A phenylalanine on a strand of molybdopterin oxidoreductase, from an unclassified Methylobacterium, marked the site addressed by this antibody Fv. The site also took in other strands, loops and a short helical stretch. All structures and binding effects described here were predicted by computation, not measured.

Target sequence: MESIPKFLQGVFGYTGAGLDRSALLASTLIYTVPSTKRAQFVYLRAGNAGPELVCLSLVIAGKAARYLPIGAKAGMNVPLTIVEDLQPDTRVEIHISAPEGATGQVVVDVGLLEI

Starting Fv: VH: EVQLVESGGGLVQPGGSLRLSCAASGFTISDDFMNWVRQAPGKGLEWVGEIAAKEYYDTTHYAESVKGRFTISRDDSKNSLYLQMNSLKTEDTAVYYCARLHTGYDDDGGQDLGFDPWGQGTTVTVSS VL: DIVMTQTPLSLSVTPGQPASISCKSSQSLPEYDDRAPLNWVLQKPGQSPQRLIYEASYLVSGVPDRFSGSGSGTDFTLKISRVEAEDVGVYYCMQYTQLFTFGQGTKLEIK

Numbering runs sequentially along each chain. Binder residues carry VH or VL, and residues without a chain label are the target's. The parent is the best design at the time of each comparison.

The series began with VL L99W, at a CDR-L3 leucine that rested on Phe12 and made a backbone hydrogen bond to Thr28. The replacement improved predicted affinity and was kept. The tryptophan touched both Phe12 and Ala26, though the hydrogen bond was absent from this model. Its broad ring probably covered more of the nonpolar patch.

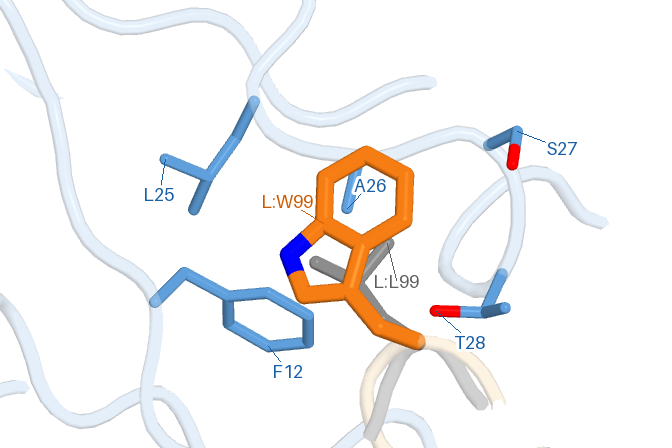
VL L99W beside Phe12, Ala26 and Thr28, with the old side chain in gray, the new one in orange and target residues in blue. These views use one predicted model apiece and draw its polar contacts as dashes; the text follows the consensus of the predictions, so the two can differ.

VL E31N+T97Q changed a CDR-L1 glutamate that grazed Phe7 and a CDR-L3 threonine with a backbone hydrogen bond to Thr28. With both in place, the binder was predicted to outperform the parent, and it became the new parent. VL Gln97 kept the bond and added packing on Gln9, while VL Asn31 still only grazed Phe7. CDR-H3 also gained contacts from Pro34 to Thr36. The longer glutamine may have helped, but neither replacement was tested alone.

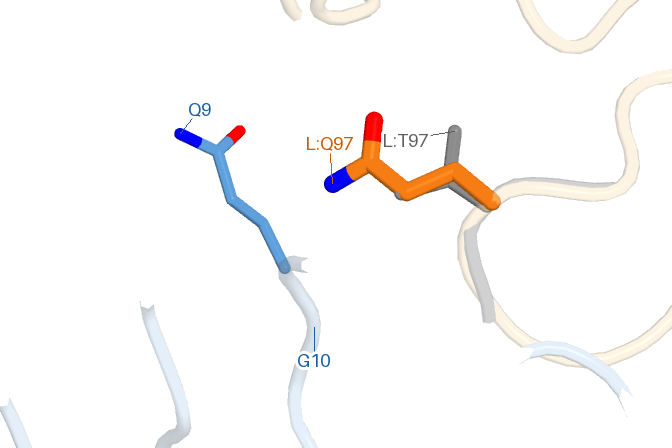
VL T97Q with Gln9 and Gly10.

VH Y57G + VL W99Q replaced a CDR-H2 tyrosine with no lasting target contact and the tryptophan lying on Phe12 and Ala26. Following these replacements, predicted binding was reduced, and the parent stayed. VL Gln99 only brushed Phe12 and Thr28. Lost aromatic packing was a likely cause, though the glycine may also have loosened CDR-H2.

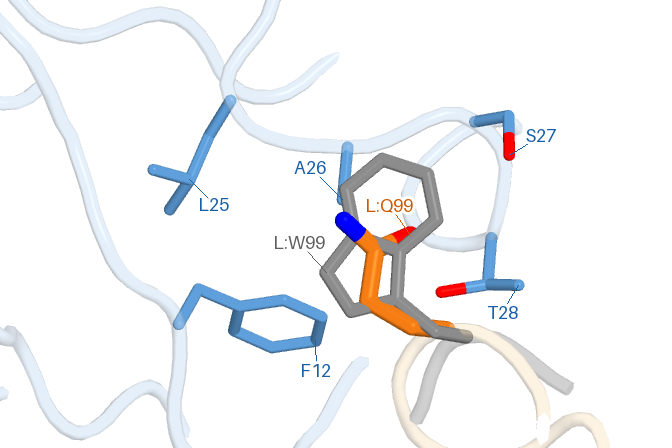
VL W99Q with Phe12, Ala26 and Thr28.

VL Q98N shortened a CDR-L3 glutamine that lay against Gly10 and Val11 and hydrogen-bonded to the Val11 backbone. It was worth a look because it impaired predicted binding, and it was dropped. Asparagine kept the bond but lost the packing, suggesting that the extra methylene of glutamine helped it fit along the strand.

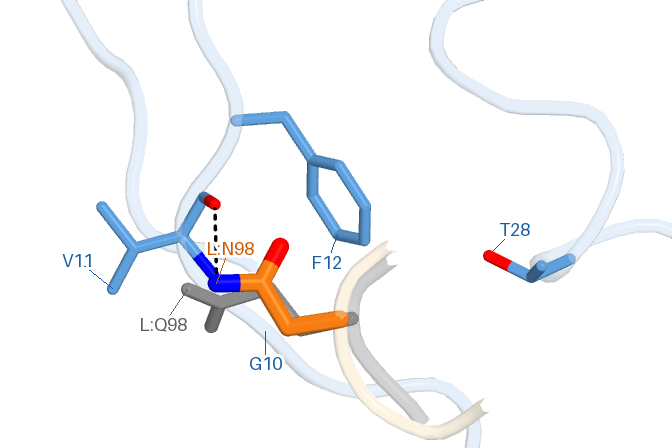
VL Q98N with Gly10, Val11 and Phe12.

VL Y32F removed the hydroxyl from a CDR-L1 tyrosine touching Ile4 and Pro5. It left predicted affinity about as it was and was not adopted. The phenylalanine made no consistent target contact, so this patch probably contributed little.

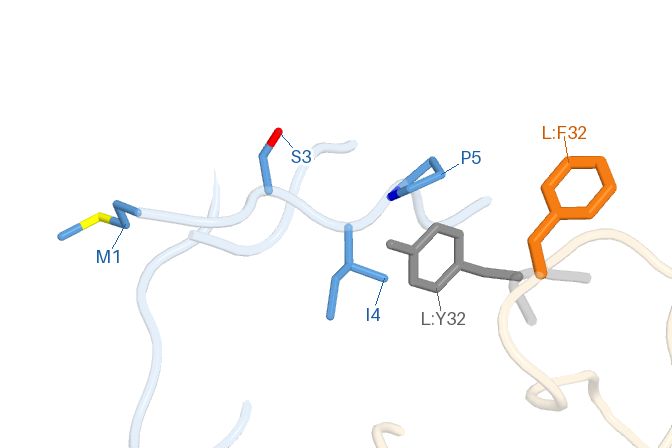
VL Y32F with Ser3, Ile4 and Pro5.

VH T103L altered a CDR-H3 threonine that had no stable contact with the target. With leucine in place, the binder outperformed the parent in the predictions and succeeded it. The leucine lightly touched Ser27, Ile30 and Arg91, while VH Gln111 lost a hydrogen bond to the Ile30 backbone. The larger nonpolar side chain may have filled a gap, but such faint contacts did not clearly explain the gain.

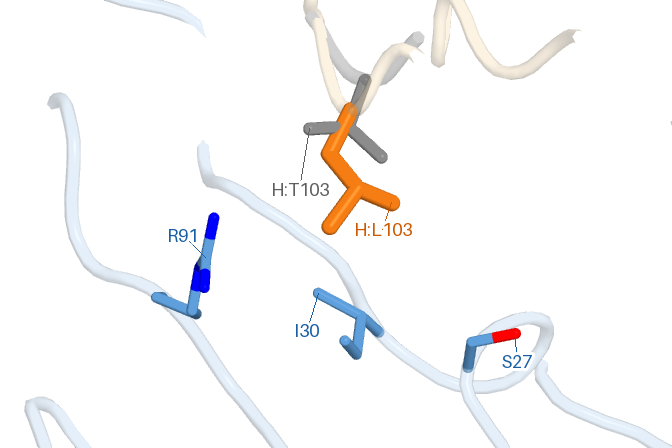
VH T103L with Ser27, Ile30 and Arg91.

VL P30N replaced a CDR-L1 proline resting on Phe7 and Gln9. Following the replacement, computed binding was essentially unaltered, and the proline was retained. Asparagine kept both contacts and hydrogen-bonded to Gln9, and VL Arg35 gained a salt bridge with Glu114. These polar interactions may only have repaid the cost of displacing water.

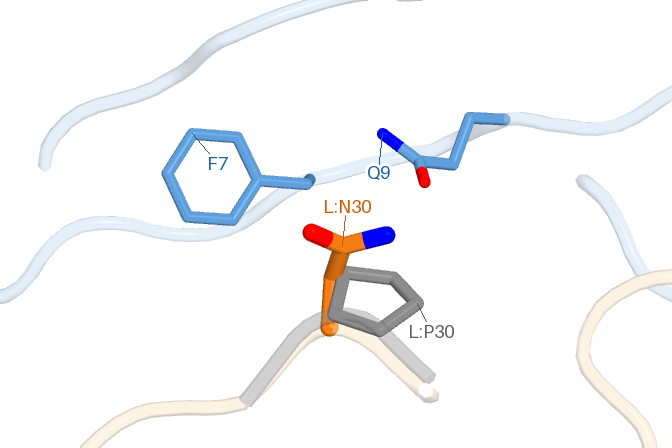
VL P30N with Phe7 and Gln9.

VH F33M+L101H changed a CDR-H1 phenylalanine seated on Leu24, Ser27 and Ile30, and a CDR-H3 leucine that just reached Ser27. The pair greatly weakened predicted affinity and was rejected. The variant could not be placed reliably on the target, so its contacts were unknown. Losing the ring, putting a polar histidine nearby, or both could have been responsible.

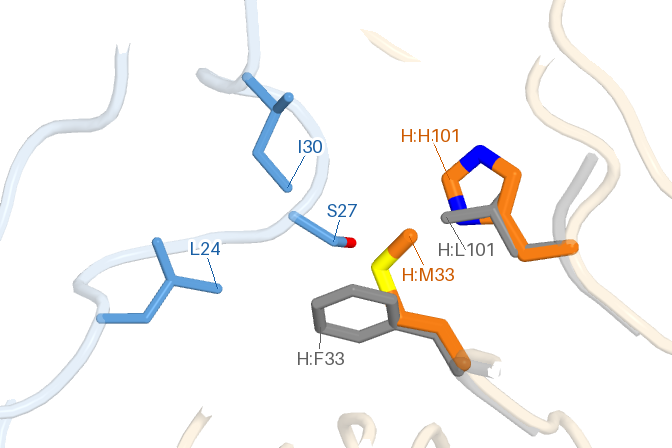
VH F33M+L101H laid onto the parent's pose, with Leu24, Ser27 and Ile30.

VH Y105W enlarged a CDR-H3 tyrosine that touched Thr32, Val33 and Pro34 and both packed against and hydrogen-bonded to Asp89. With tryptophan in place, the binder was predicted to underperform the parent, which was kept. The new ring lay on Tyr31 and Thr32 and gave up the other contacts. Tyrosine apparently suited this spot because its hydroxyl could reach the carboxylate while its ring stayed packed.

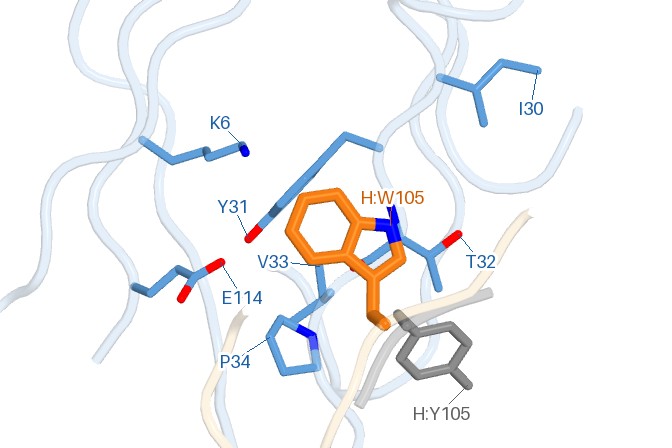
VH Y105W with Tyr31, Thr32, Val33 and Pro34.

VH F33G+Y56L removed the ring on Leu24, Ser27 and Ile30, along with a CDR-H2 tyrosine that contacted Leu24, Glu93 and His95 and hydrogen-bonded to Arg91 and Glu93. Following these replacements, predicted binding was sharply reduced, and the variant was discarded. No dependable model of the complex emerged. Stripping two aromatics from around Leu24 probably undermined that patch, though their shares could not be separated.

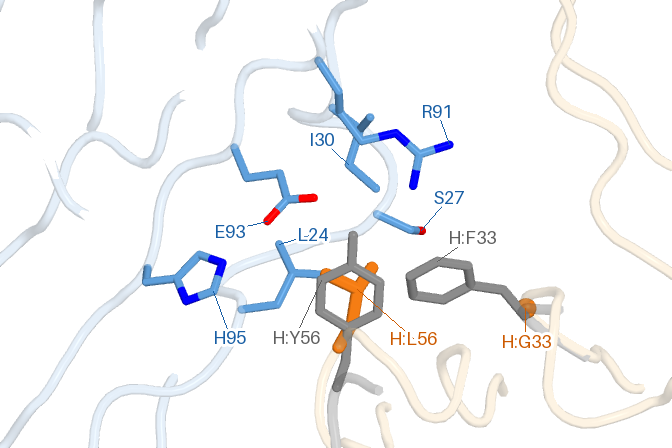
VH F33G+Y56L laid onto the parent's pose, with Leu24, Ile30, Arg91 and Glu93.

VH Y56F took only the hydroxyl from the tyrosine bonded to Arg91 and Glu93. Following this replacement, modelled binding was reduced, so the parent stood. The ring packed against Leu24, Ile30 and Glu93, but both hydrogen bonds were gone, and VH Glu55 now sat near the like charge of Glu93. The hydroxyl thus seemed to be what matched this ring to its charged neighbours.

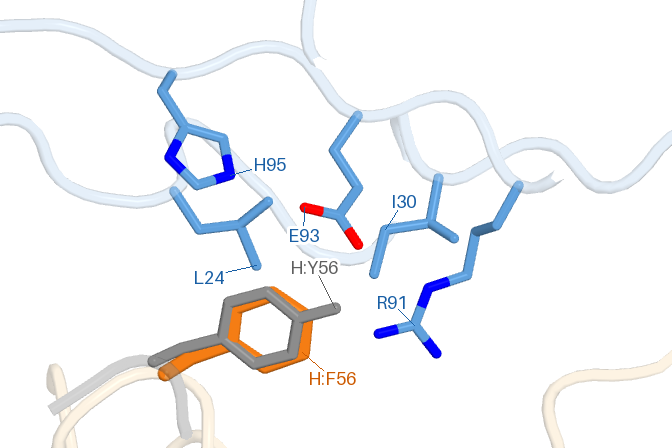
VH Y56F with Leu24, Arg91, Glu93 and His95.

VL Q98N was tried again on the current parent, where the glutamine touched Gly10, Val11 and Phe12 and bonded to the Val11 backbone. The repeat merited a look because it severely impaired predicted binding, and it too was dropped. Asparagine held only Val11, with the bond intact, and VH Tyr105 lost packing on Val33, Pro34 and Asp89. The shorter side chain may have shifted how the whole Fv sat.

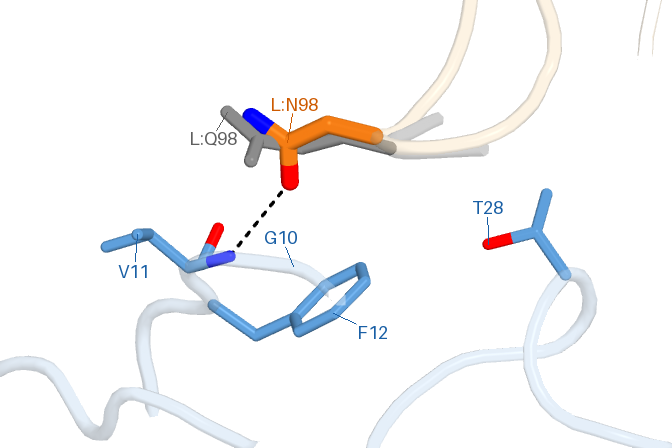
VL Q98N with Gly10, Val11, Phe12 and Thr28.

VH D107Y + VL Q98L replaced that same glutamine and a CDR-H3 aspartate that touched Thr36 and made a backbone hydrogen bond to it. The pair weakened expected affinity by a wide margin and was not kept. VH Tyr107 only skimmed Pro34 and Thr36, while VL Leu98 packed against Val11 and Phe12 without the hydrogen bond. VH Tyr105 also lost Asp89. The missing polar contacts were a plausible cause, but neither replacement could be singled out.

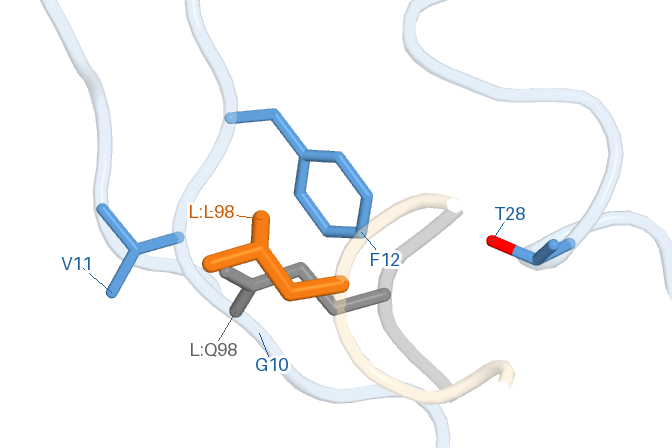
VL Q98L with Gly10, Val11 and Phe12.

VL W99L restored the starting leucine where tryptophan covered Phe12 and Ala26 and, in this parent, made a backbone hydrogen bond to Thr28. With leucine back, the binder was predicted to underperform the parent, so tryptophan stayed. Leucine kept Phe12 and the bond but missed Ala26, again suggesting that this patch rewarded a broader side chain.

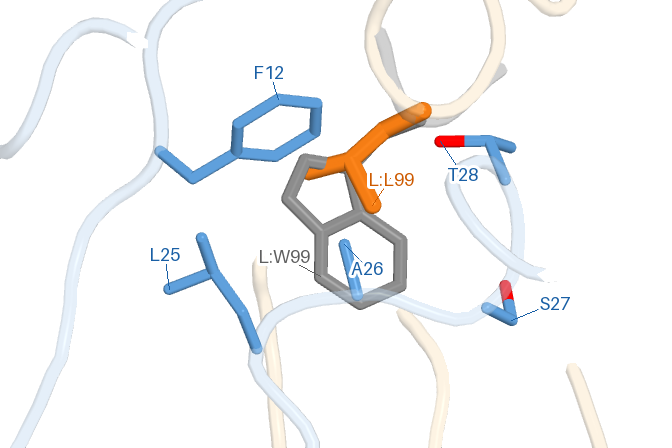
VL W99L with Phe12, Ala26 and Thr28.

VL W99Y put a smaller aromatic in place of the tryptophan on Phe12 and Ala26. Following the replacement, predicted binding was reduced, and the parent was retained. Tyrosine kept both partners and the backbone bond to Thr28, so the local contacts did not explain the loss. The larger nonpolar face of tryptophan may have covered the same residues more fully.

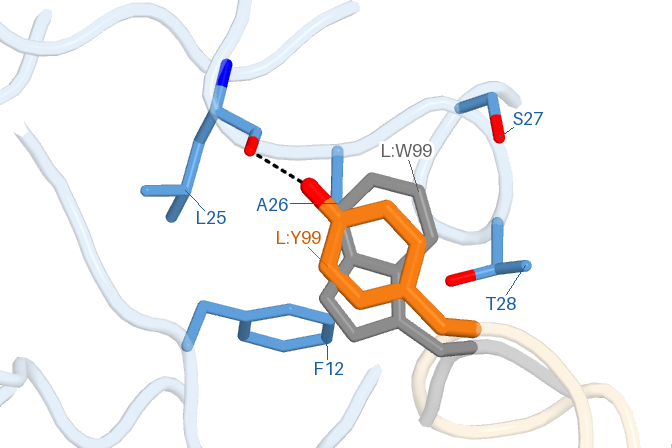
VL W99Y with Phe12, Ala26 and Thr28.

The best design overall carried VH T103L + VL E31N+T97Q+L99W. It was predicted to bind far better than the start, and its interface was modelled with confidence.

Final Fv: VH: EVQLVESGGGLVQPGGSLRLSCAASGFTISDDFMNWVRQAPGKGLEWVGEIAAKEYYDTTHYAESVKGRFTISRDDSKNSLYLQMNSLKTEDTAVYYCARLHLGYDDDGGQDLGFDPWGQGTTVTVSS VL: DIVMTQTPLSLSVTPGQPASISCKSSQSLPNYDDRAPLNWVLQKPGQSPQRLIYEASYLVSGVPDRFSGSGSGTDFTLKISRVEAEDVGVYYCMQYQQWFTFGQGTKLEIK

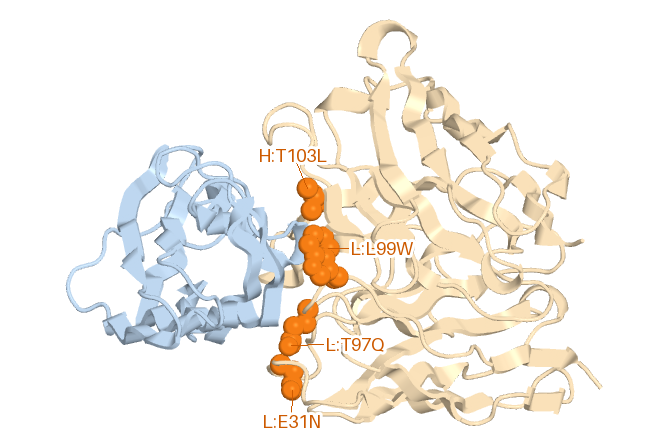
The whole final complex, with the target in pale blue, the binder in pale orange and side chains that differ from the start as orange spheres.

Against this target, the predictions favored a CDR-L3 fitted closely around Phe12. That meant tryptophan at VL 99 over Phe12 and Ala26, and glutamine at VL 98, long enough to pack along the strand while bonding to the Val11 backbone. VL Gln97 on Gln9 was favored together with VL Asn31, and leucine was preferred to threonine at VH 103.

Three VH aromatics appeared to carry much of the remaining interface: tyrosine at VH 56 with its hydroxyl on Arg91 and Glu93, tyrosine at VH 105 reaching Asp89, and phenylalanine at VH 33 on Leu24 and Ile30, though the last was only ever replaced in pairs. VL 30 and VL 32 each tolerated the one replacement tried. The predictions argued against shrinking VL 99, shortening VL 98, enlarging VH 105 to tryptophan, removing the hydroxyl at VH 56, or stripping the rings around Leu24.